Biochemist: The target is a transcriptional repressor: MPKIKWTPQRLAILKYLDGNKQHPSAEEIYEALSKDFPTMSVATVYNVLEFLKRTGRVKEIHVDPEKRRFDPDTTEHHHAICVKCKKVFDIYQKVELPDLHKYLTQFDILDAKLTVDVLCPECKKKKDFKLGLKEYKCSQCGSIRTAKHKPQKCPSCGSRGSLKEIKQH

The starting nanobody, numbered sequentially, is: QVQLQESGGGLVQPGGSLRLSCAASGSTVSTNSVGWYRQAPGKQREPVAISFTRGSTDYAEPVKGRFTISRDNAQNKVYLQMNSLKPEDTAVYYCWLYEPGKPSESWGQGTQVTVSS

Computed backbone of the complex, before any changes:
């Protein structure tokens, strides 16, 4: 494992990130540490994060189109982002990706990552439909799902063609 | 409330070895950052060794290759094995624990290490 030469800023950012499940941006890290380091700039935080990426201590995740987010867990896993509240969630379960090499016959595939747009459990409860989302109920198992378009297959029971839109008020 | 209790300090000749132990209560070693800092007379407290939650370890430059931090998650303890000790290692050594979720630092009372002929 690569060794890191300590500076006060590098150590502070490492400590902040360790065990952090919030997937913070550089700006969020800067705001959290600026009281302790009043002369530190956001640019310095970015430079430290790039250094930590190069040394394998953090990875940048590309789940959020509006902010660069960082994950101290460098193990292989995937991410979901809530489209409403923008919270990022870890997906540690193994996910079988489709056989991509038949579409990329002249390429060496080095990596593939799953990114999932979701509506988190808390945001589901609020029934805010400004995002063009609709509710569907499965006629077979009764489960209720939110989606942009009617799914062909119920995610709970696997029944095809059983989802019916629930009228919204 | 987090409590950290160090032990294993003492007087040792140059080239000798000591093993420091830190027993934690009120928090878990396995889920947090843990480490050792030291403070020599007239100097500021400085980090010596840190073990991060995901298993990476970092050391201050003067102790690399001589000191090893380790954990015993079952006994909720942190250790510092100090080999090839030098007079400049003379200091009070503090156990340190950081809980990112709260965020808080906790410190032990310190144990004296003296390296002298």
């Amino acid at each position: 494992m690569p060794k890191i030469k300590w500076t006060p800023q590098r150590l502070a950012i490492l400590k902040y990130l360790d065990g952090n499940k919030q997937h913070p941006s550089a700006e969020e890290i800067y705001e959290a540490l600026s009281k302790d380091f009043p002369t530190m700039s956001v640019a310095t935080v970015y430079n430290v994060l790039e250094f930590l990426k190069r040394t394998g201590r953090v990875k940048e995740i590309h789940v959020d189109p509006e902010k660069r987010r960082f994950d101290p867990d460098t193990t292989e896993h995937h991410h979901a982002i809530c489209v409403k509240c923008k919270k990022v969630f870890d997906i540690y379960q193994k996910v079988e990706l489709p056989d991509l090499h038949k579409y990329l016959t002249q390429f060496d595939i080095l990596d593939a990552k799953l990114t999932v747009d979701v509506l988190c459990p808390e945001c589901k409860k609020k029934k805010d439909f400004k995002l063009g989302l609709k509710e569907y109920k499965c006629s077979q198992c009764g489960s209720i799902r939110t989606a942009k378009h009617k799914p062909q297959k119920c995610p709970s029971c696997g029944s095809r063609g059983s989802l019916k839109e629930i009228k919204q008020h | 409330q987090v409590q950290l209790q160090e032990s294993g300090g003492g007087l040792v000749q140059p080239g000798g070895s000591l093993r420091l132990s830190c027993a934690a209560s009120g928090s878990t070693v396995s889920t947090n950052s843990v480490g050792w800092y030291r403070q020599a007379p007239g100097k500021q407290r400085e980090p010596v060794a840190i073990s991060f939650t995901r298993g990476s370890t970092d050391y201050a430059e003067p102790v690399k290759g001589r000191f090893t931090i380790s954990r015993d998650n079952a006994q909720n303890k942190v250790y510092l094995q100090m080999n090839s000790l030098k007079p400049e290692d003379t200091a009070v050594y503090y156990c340190w624990l950081y809980e990112p979720g709260k965020p808080s630092e906790s410190w032990g009372q310190g144990t004296q290490v003296t390296v002298s002929s």

Structural biologist: All structures and binding outcomes here are computed, and none has been tested experimentally.

Biochemist: What do Ser33→Asn and Glu105→Phe do to the nanobody?

Structural biologist: Ser33 hydrogen-bonds to the target's Asp18, and Glu105 forms a salt bridge with its Lys15. The mutant scores far below the starting design and has no reliable pose. Phenylalanine cannot pair with lysine's charge, though either mutation could be responsible.

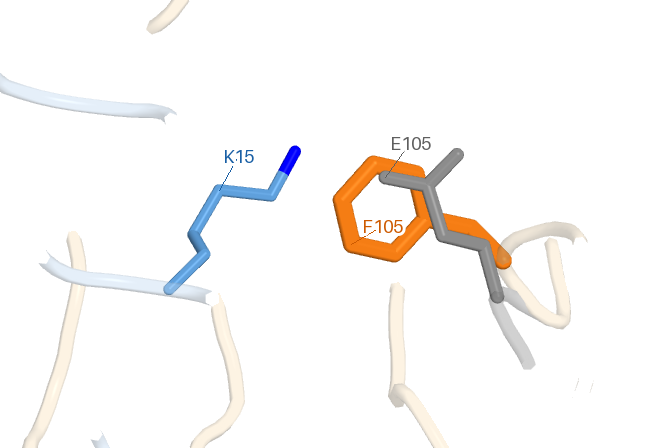
Glu105→Phe overlaid on the starting pose near target Lys15, with the old side chain gray, the new one orange and the target blue. Here and below, any dashes link polar atoms that lie close in one sampled model; a bond that most other predictions lack is treated as absent in the text.

Biochemist: And Tyr98→Gln, in CDR3?

Structural biologist: Tyr98 only grazes the target's Lys15. This mutant is expected to be a stronger binder and becomes the incumbent. Gln98 packs against Lys15, the binder's Tyr37 hydrogen-bonds to that lysine, and its Gly101 makes a backbone hydrogen bond with target Tyr16, although Pro100 leaves target Asp18. A slimmer, flexible side chain probably lets the loop settle around the lysine.

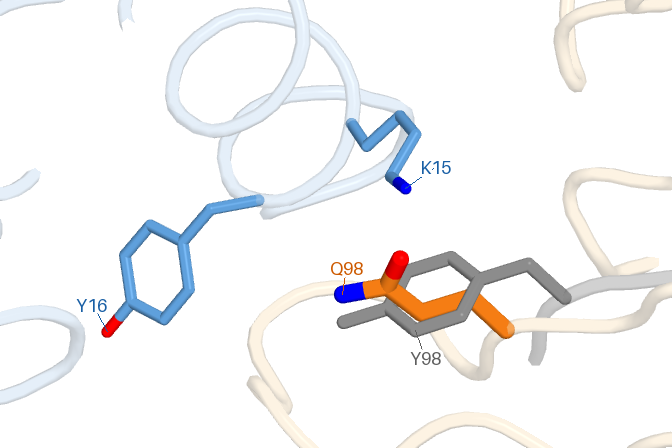
Tyr98→Gln with target Lys15 and Tyr16.

Biochemist: Suppose we add Phe52→Ile, Asp58→Asn and Gln98→His.

Structural biologist: In CDR2, Phe52 rests on the target's Leu14 and Asp18, while Asp58 touches its Trp6 and pairs with its Arg57. Gln98 lies against target Lys15. The combination scores far below the incumbent. No dependable complex emerges, leaving the three effects unresolved.

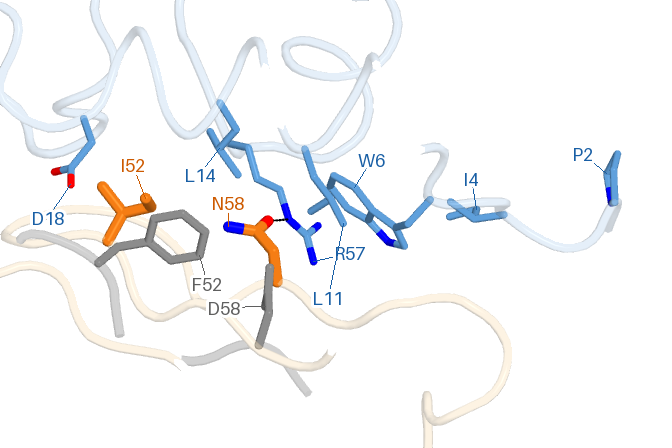
Asp58→Asn and Phe52→Ile with target Trp6, Leu14, Asp18 and Arg57.

Biochemist: What about Phe52→Val with Asp58→Thr?

Structural biologist: These replace the same CDR2 contacts with small, branched side chains. A much weaker binder is expected, and its placement is uncertain. Both this mutant and the previous one lose Phe52's ring, which may be needed to cover target Leu14, but both also alter position 58.

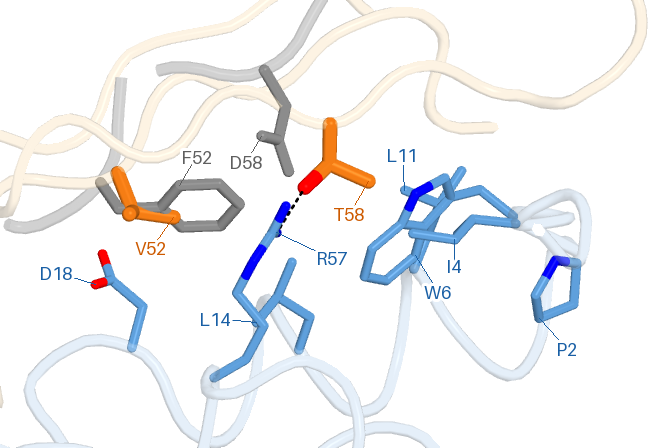
Asp58→Thr and Phe52→Val with target Trp6, Leu14, Asp18 and Arg57.

Biochemist: How does Arg54→Ser fare alone?

Structural biologist: Arg54 packs against the target's Asp73 and forms a salt bridge with it. The mutant scores about level with the incumbent, which stays. Ser54 gives up that pairing and just brushes target Asp18, so the bridge apparently adds little, perhaps because water competes for both charges.

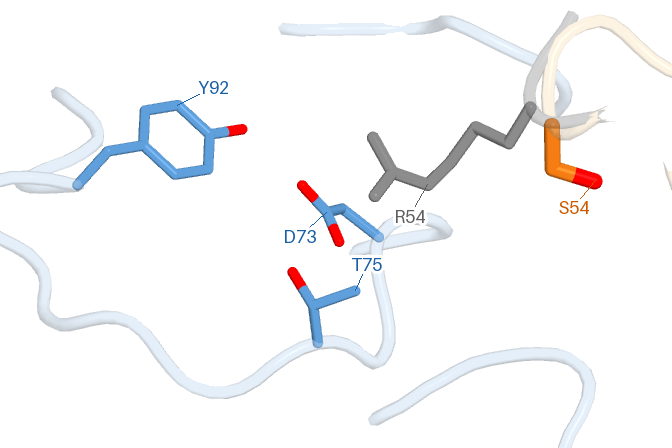
Arg54→Ser with target Asp73, Thr75 and Tyr92.

Biochemist: Take Ser33→Ile, Gln98→Leu and Pro100→Ala.

Structural biologist: The original residues meet the target's Asp18, Lys15 and Gly19, respectively. This mutant scores far below the incumbent, without a trustworthy pose. Putting hydrocarbon beside two charged residues may be costly, as may loosening the loop by removing proline.

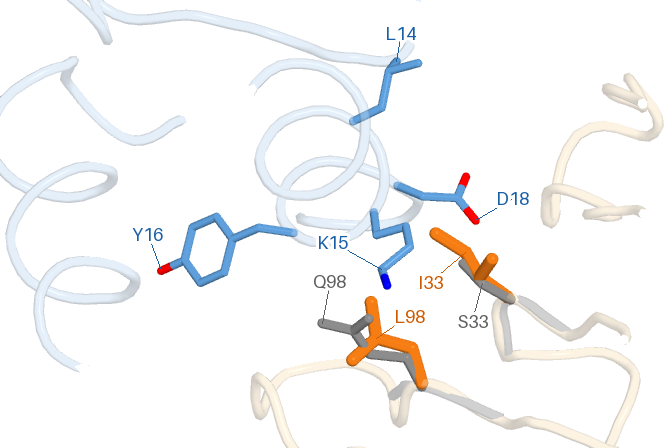
Gln98→Leu and Ser33→Ile overlaid on the incumbent's pose, near target Lys15 and Asp18.

Biochemist: What comes of Asp58→Leu with Pro103→Ala?

Structural biologist: Asp58 contacts the target's Trp6 and Arg57, while Pro103 skims its Tyr16, Ala32, Leu33 and Asp36. The pair scores above the incumbent and replaces it. Leu58 keeps the Trp6 contact without the salt bridge, and the binder's Pro47 and Ile50 lose touch with Trp6. Leucine plausibly suits that aromatic ring better than a carboxylate does. Ala103 makes the same faint contacts as proline, but could contribute through loop flexibility.

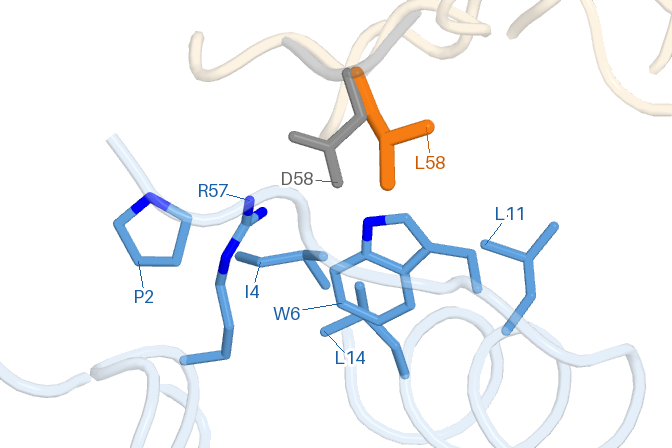
Asp58→Leu with target Trp6, Leu11, Leu14 and Arg57.

Biochemist: From there, consider Ile50→Thr, Leu58→Met and Glu105→Tyr.

Structural biologist: Ile50 sits on the target's Leu11, Leu58 on its Trp6, and Glu105 pairs with its Lys15. The expectation is a far weaker binder, with no settled pose. Likely costs include reduced hydrophobic cover for Leu11 and, again, the missing salt bridge to Lys15.

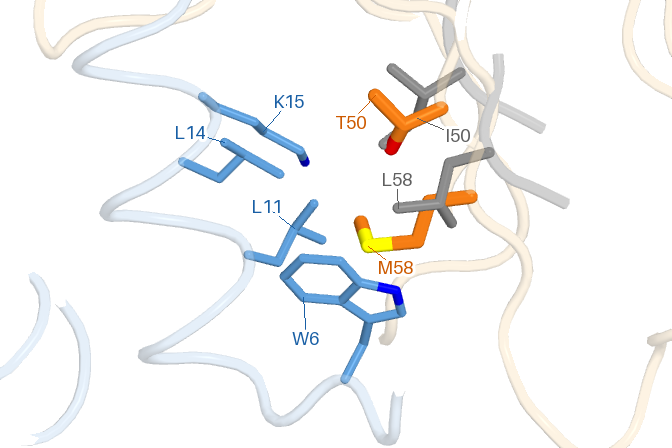
Leu58→Met and Ile50→Thr with target Trp6, Leu11, Leu14 and Lys15.

Biochemist: And Arg54→Asp, Gln98→Ser and Gly101→Ile?

Structural biologist: Arg54 pairs with the target's Asp73, Gln98 packs against its Lys15, and Gly101 lightly touches its Tyr16, Asp18 and Asn20. These score far below the incumbent, and the docking is unreliable. Aspartate might repel Asp73, serine might fall short of Lys15, or isoleucine might crowd the loop.

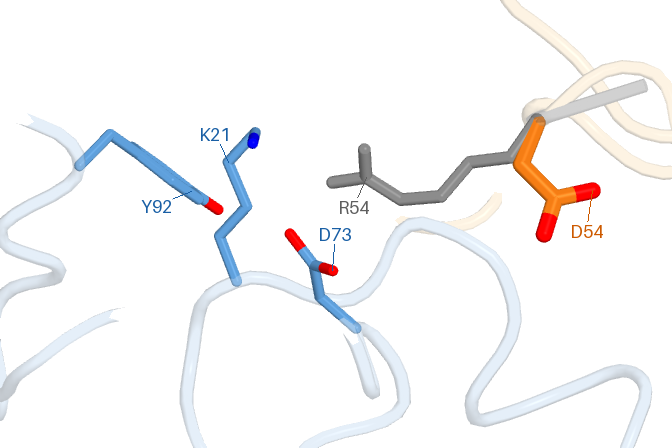
Arg54→Asp overlaid on the incumbent's pose, near target Lys21, Asp73 and Tyr92.

Biochemist: What if Arg54→Ser accompanies Gln98→Arg?

Structural biologist: That changes the partners of the target's Asp73 and Lys15. The mutant is expected to be a weaker binder. Ser54 again just brushes target Asp18, while Arg98 packs against target Lys15 and Tyr16. Since Arg54→Ser alone made little difference earlier, Arg98 is the likelier cause, perhaps because it puts positive charge beside a lysine.

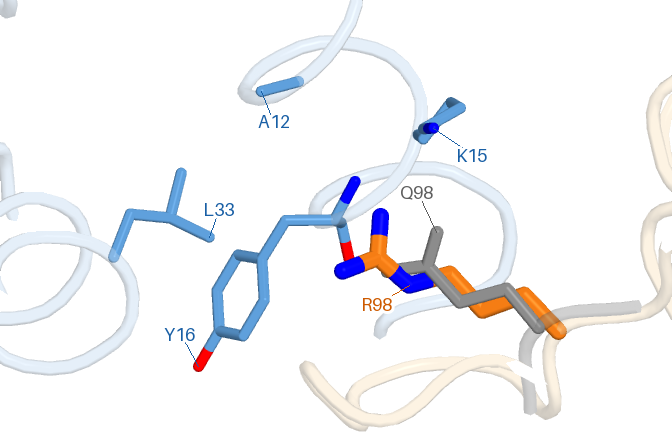
Gln98→Arg with target Ala12, Lys15, Tyr16 and Leu33.

Biochemist: How about Thr53→Ser with Leu58→Asp?

Structural biologist: Thr53 packs against the target's Asp18 and hydrogen-bonds to it through both backbone and side chain. Leu58 rests on target Trp6. The result scores below the incumbent. Ser53 keeps the hydrogen bonds but loses the packing. Asp58 regains the bridge to target Arg57, the binder's Pro47 and Ile50 return to Trp6, and its Phe52 reaches target Lys15. Threonine's methyl group, leucine's hydrophobicity or both seem to outweigh those added contacts.

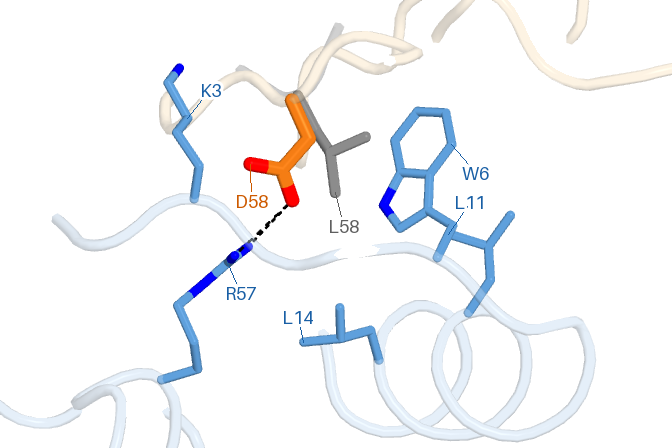
Leu58→Asp with target Trp6, Leu11, Leu14 and Arg57.

Biochemist: What happens with Ser33→Phe, Gln98→Asp and Pro100→Tyr?

Structural biologist: The residues being replaced contact the target's Asp18, Lys15 and Gly19, in that order. A much weaker binder is expected, with no credible pose. Two new rings may crowd the target's loop at Asp18 and Gly19, masking any benefit of an acid near Lys15.

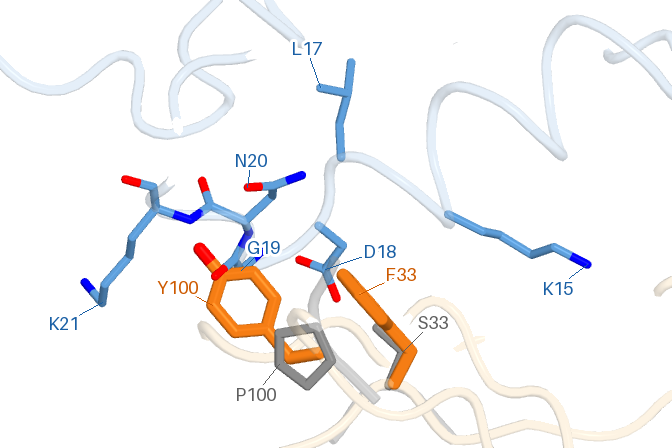
Pro100→Tyr and Ser33→Phe overlaid on the incumbent's pose, near target Lys15, Asp18, Gly19 and Asn20.

Biochemist: And Thr53→Arg with Ala103→Met?

Structural biologist: Thr53 grips the target's Asp18, while Ala103 makes glancing contact around its Tyr16 and Leu33. This pair scores far below the incumbent and cannot be placed with confidence. Although arginine complements aspartate's charge, it may be too long to preserve threonine's close hydrogen bonding. Methionine's bulk could also matter.

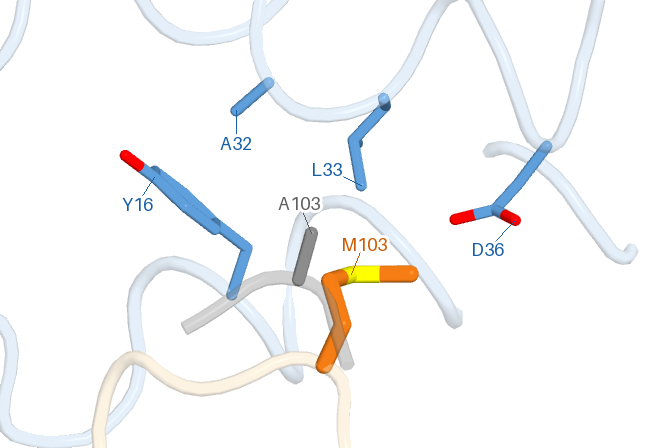
Ala103→Met with target Tyr16, Ala32, Leu33 and Asp36.

Biochemist: What do Gln98→Phe and Ala103→Leu give?

Structural biologist: Gln98 lies along the target's Lys15, and Ala103 hardly reaches the surface near its Tyr16. The mutant is expected to be a far weaker binder, and its pose is doubtful. Phenylalanine restores a ring where glutamine outscored tyrosine, and leucine adds further bulk, so crowding of CDR3 is plausible.

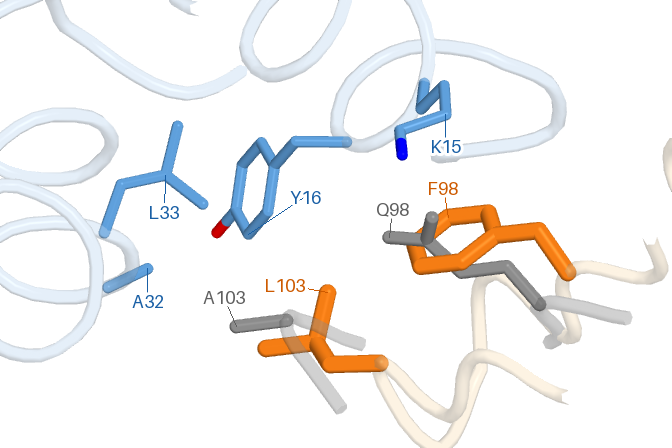
Ala103→Leu and Gln98→Phe with target Lys15, Tyr16, Ala32 and Leu33.

Biochemist: Consider Phe52→Tyr, Lys102→Phe and Glu105→Asp.

Structural biologist: Phe52 covers the target's Leu14 and Asp18, Lys102 grazes its Tyr16, and Glu105 pairs with its Lys15. Together they score far below the incumbent, with no convincing complex. Tyrosine's hydroxyl may not fit, or aspartate may be too short for the salt bridge, though Phe102 cannot be excluded.

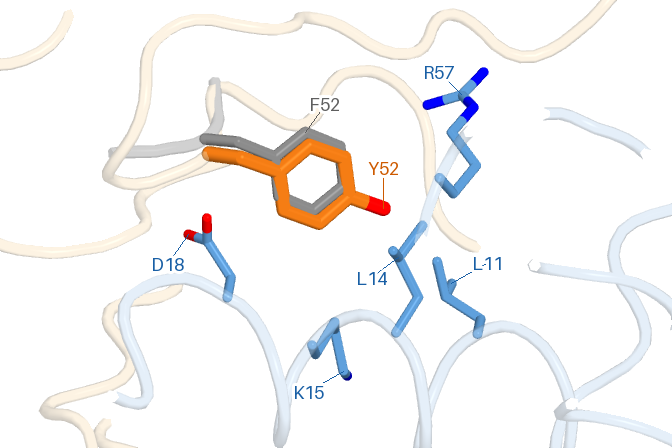
Phe52→Tyr overlaid on the incumbent's pose, near target Leu11, Leu14, Asp18 and Arg57.

Biochemist: What about Ser33→Gln, Tyr59→Ser and Trp96→Tyr?

Structural biologist: Ser33 hydrogen-bonds to the target's Asp18, Tyr59 has no lasting target contact, and Trp96 packs against target Lys15. This mutant scores above the incumbent and takes its place. Gln33 keeps the Asp18 bond, packs against Lys15 and hydrogen-bonds to that lysine's backbone. Tyr96 still contacts Lys15, the binder's Ile50 joins it, and Ser59 stays off the interface. Glutamine's reach may explain the gain, but no mutant isolates it.

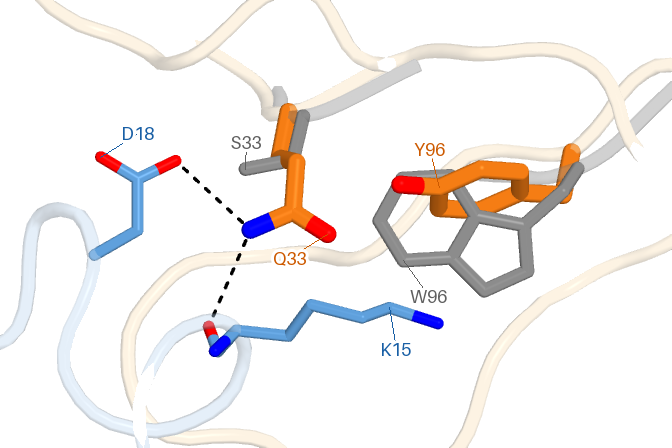
Ser33→Gln and Trp96→Tyr with target Lys15 and Asp18.

Biochemist: Which design is best overall?

Structural biologist: That last mutant, carrying Ser33→Gln, Asp58→Leu, Tyr59→Ser, Trp96→Tyr, Tyr98→Gln and Pro103→Ala. It is expected to be a much stronger binder than the starting design, and its interface is confidently modeled.

Its sequence is: QVQLQESGGGLVQPGGSLRLSCAASGSTVSTNQVGWYRQAPGKQREPVAISFTRGSTLSAEPVKGRFTISRDNAQNKVYLQMNSLKPEDTAVYYCYLQEPGKASESWGQGTQVTVSS

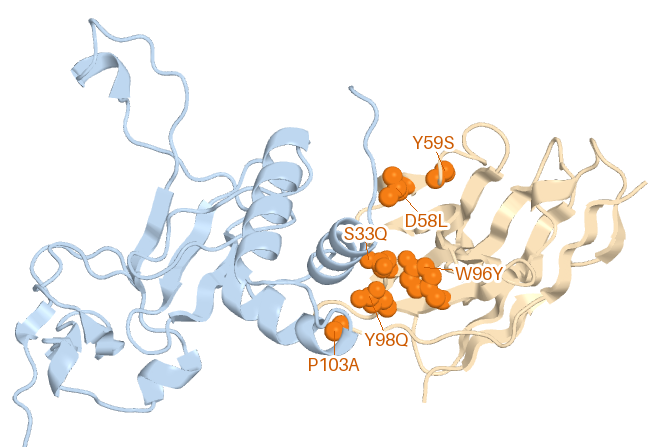
The final complex, with the target pale blue, the binder pale orange and side chains that differ from the start as orange spheres.

Biochemist: So what does this target want from a binder?

Structural biologist: The predictions favor surrounding its Lys15 and Asp18. For Lys15, the binder supplies Glu105's charge, hydrogen bonds from Tyr37 and Gln33, and packing from Ile50, Tyr96 and Gln98. For Asp18, it supplies neutral hydrogen-bond donors in Gln33 and Thr53. Next to these, the target's Trp6, Leu11 and Leu14 suit hydrophobic partners: Leu58, Pro47, Ile50 and Phe52. Salt bridges to the target's Arg57 and Asp73 look dispensable.

The predictions argue against a ring or positive charge at binder position 98. More tentatively, since these mutations come only in combinations, they discourage replacing Phe52, Thr53 or Glu105, putting hydrophobic side chains at position 33, or adding bulk at positions 100 to 103.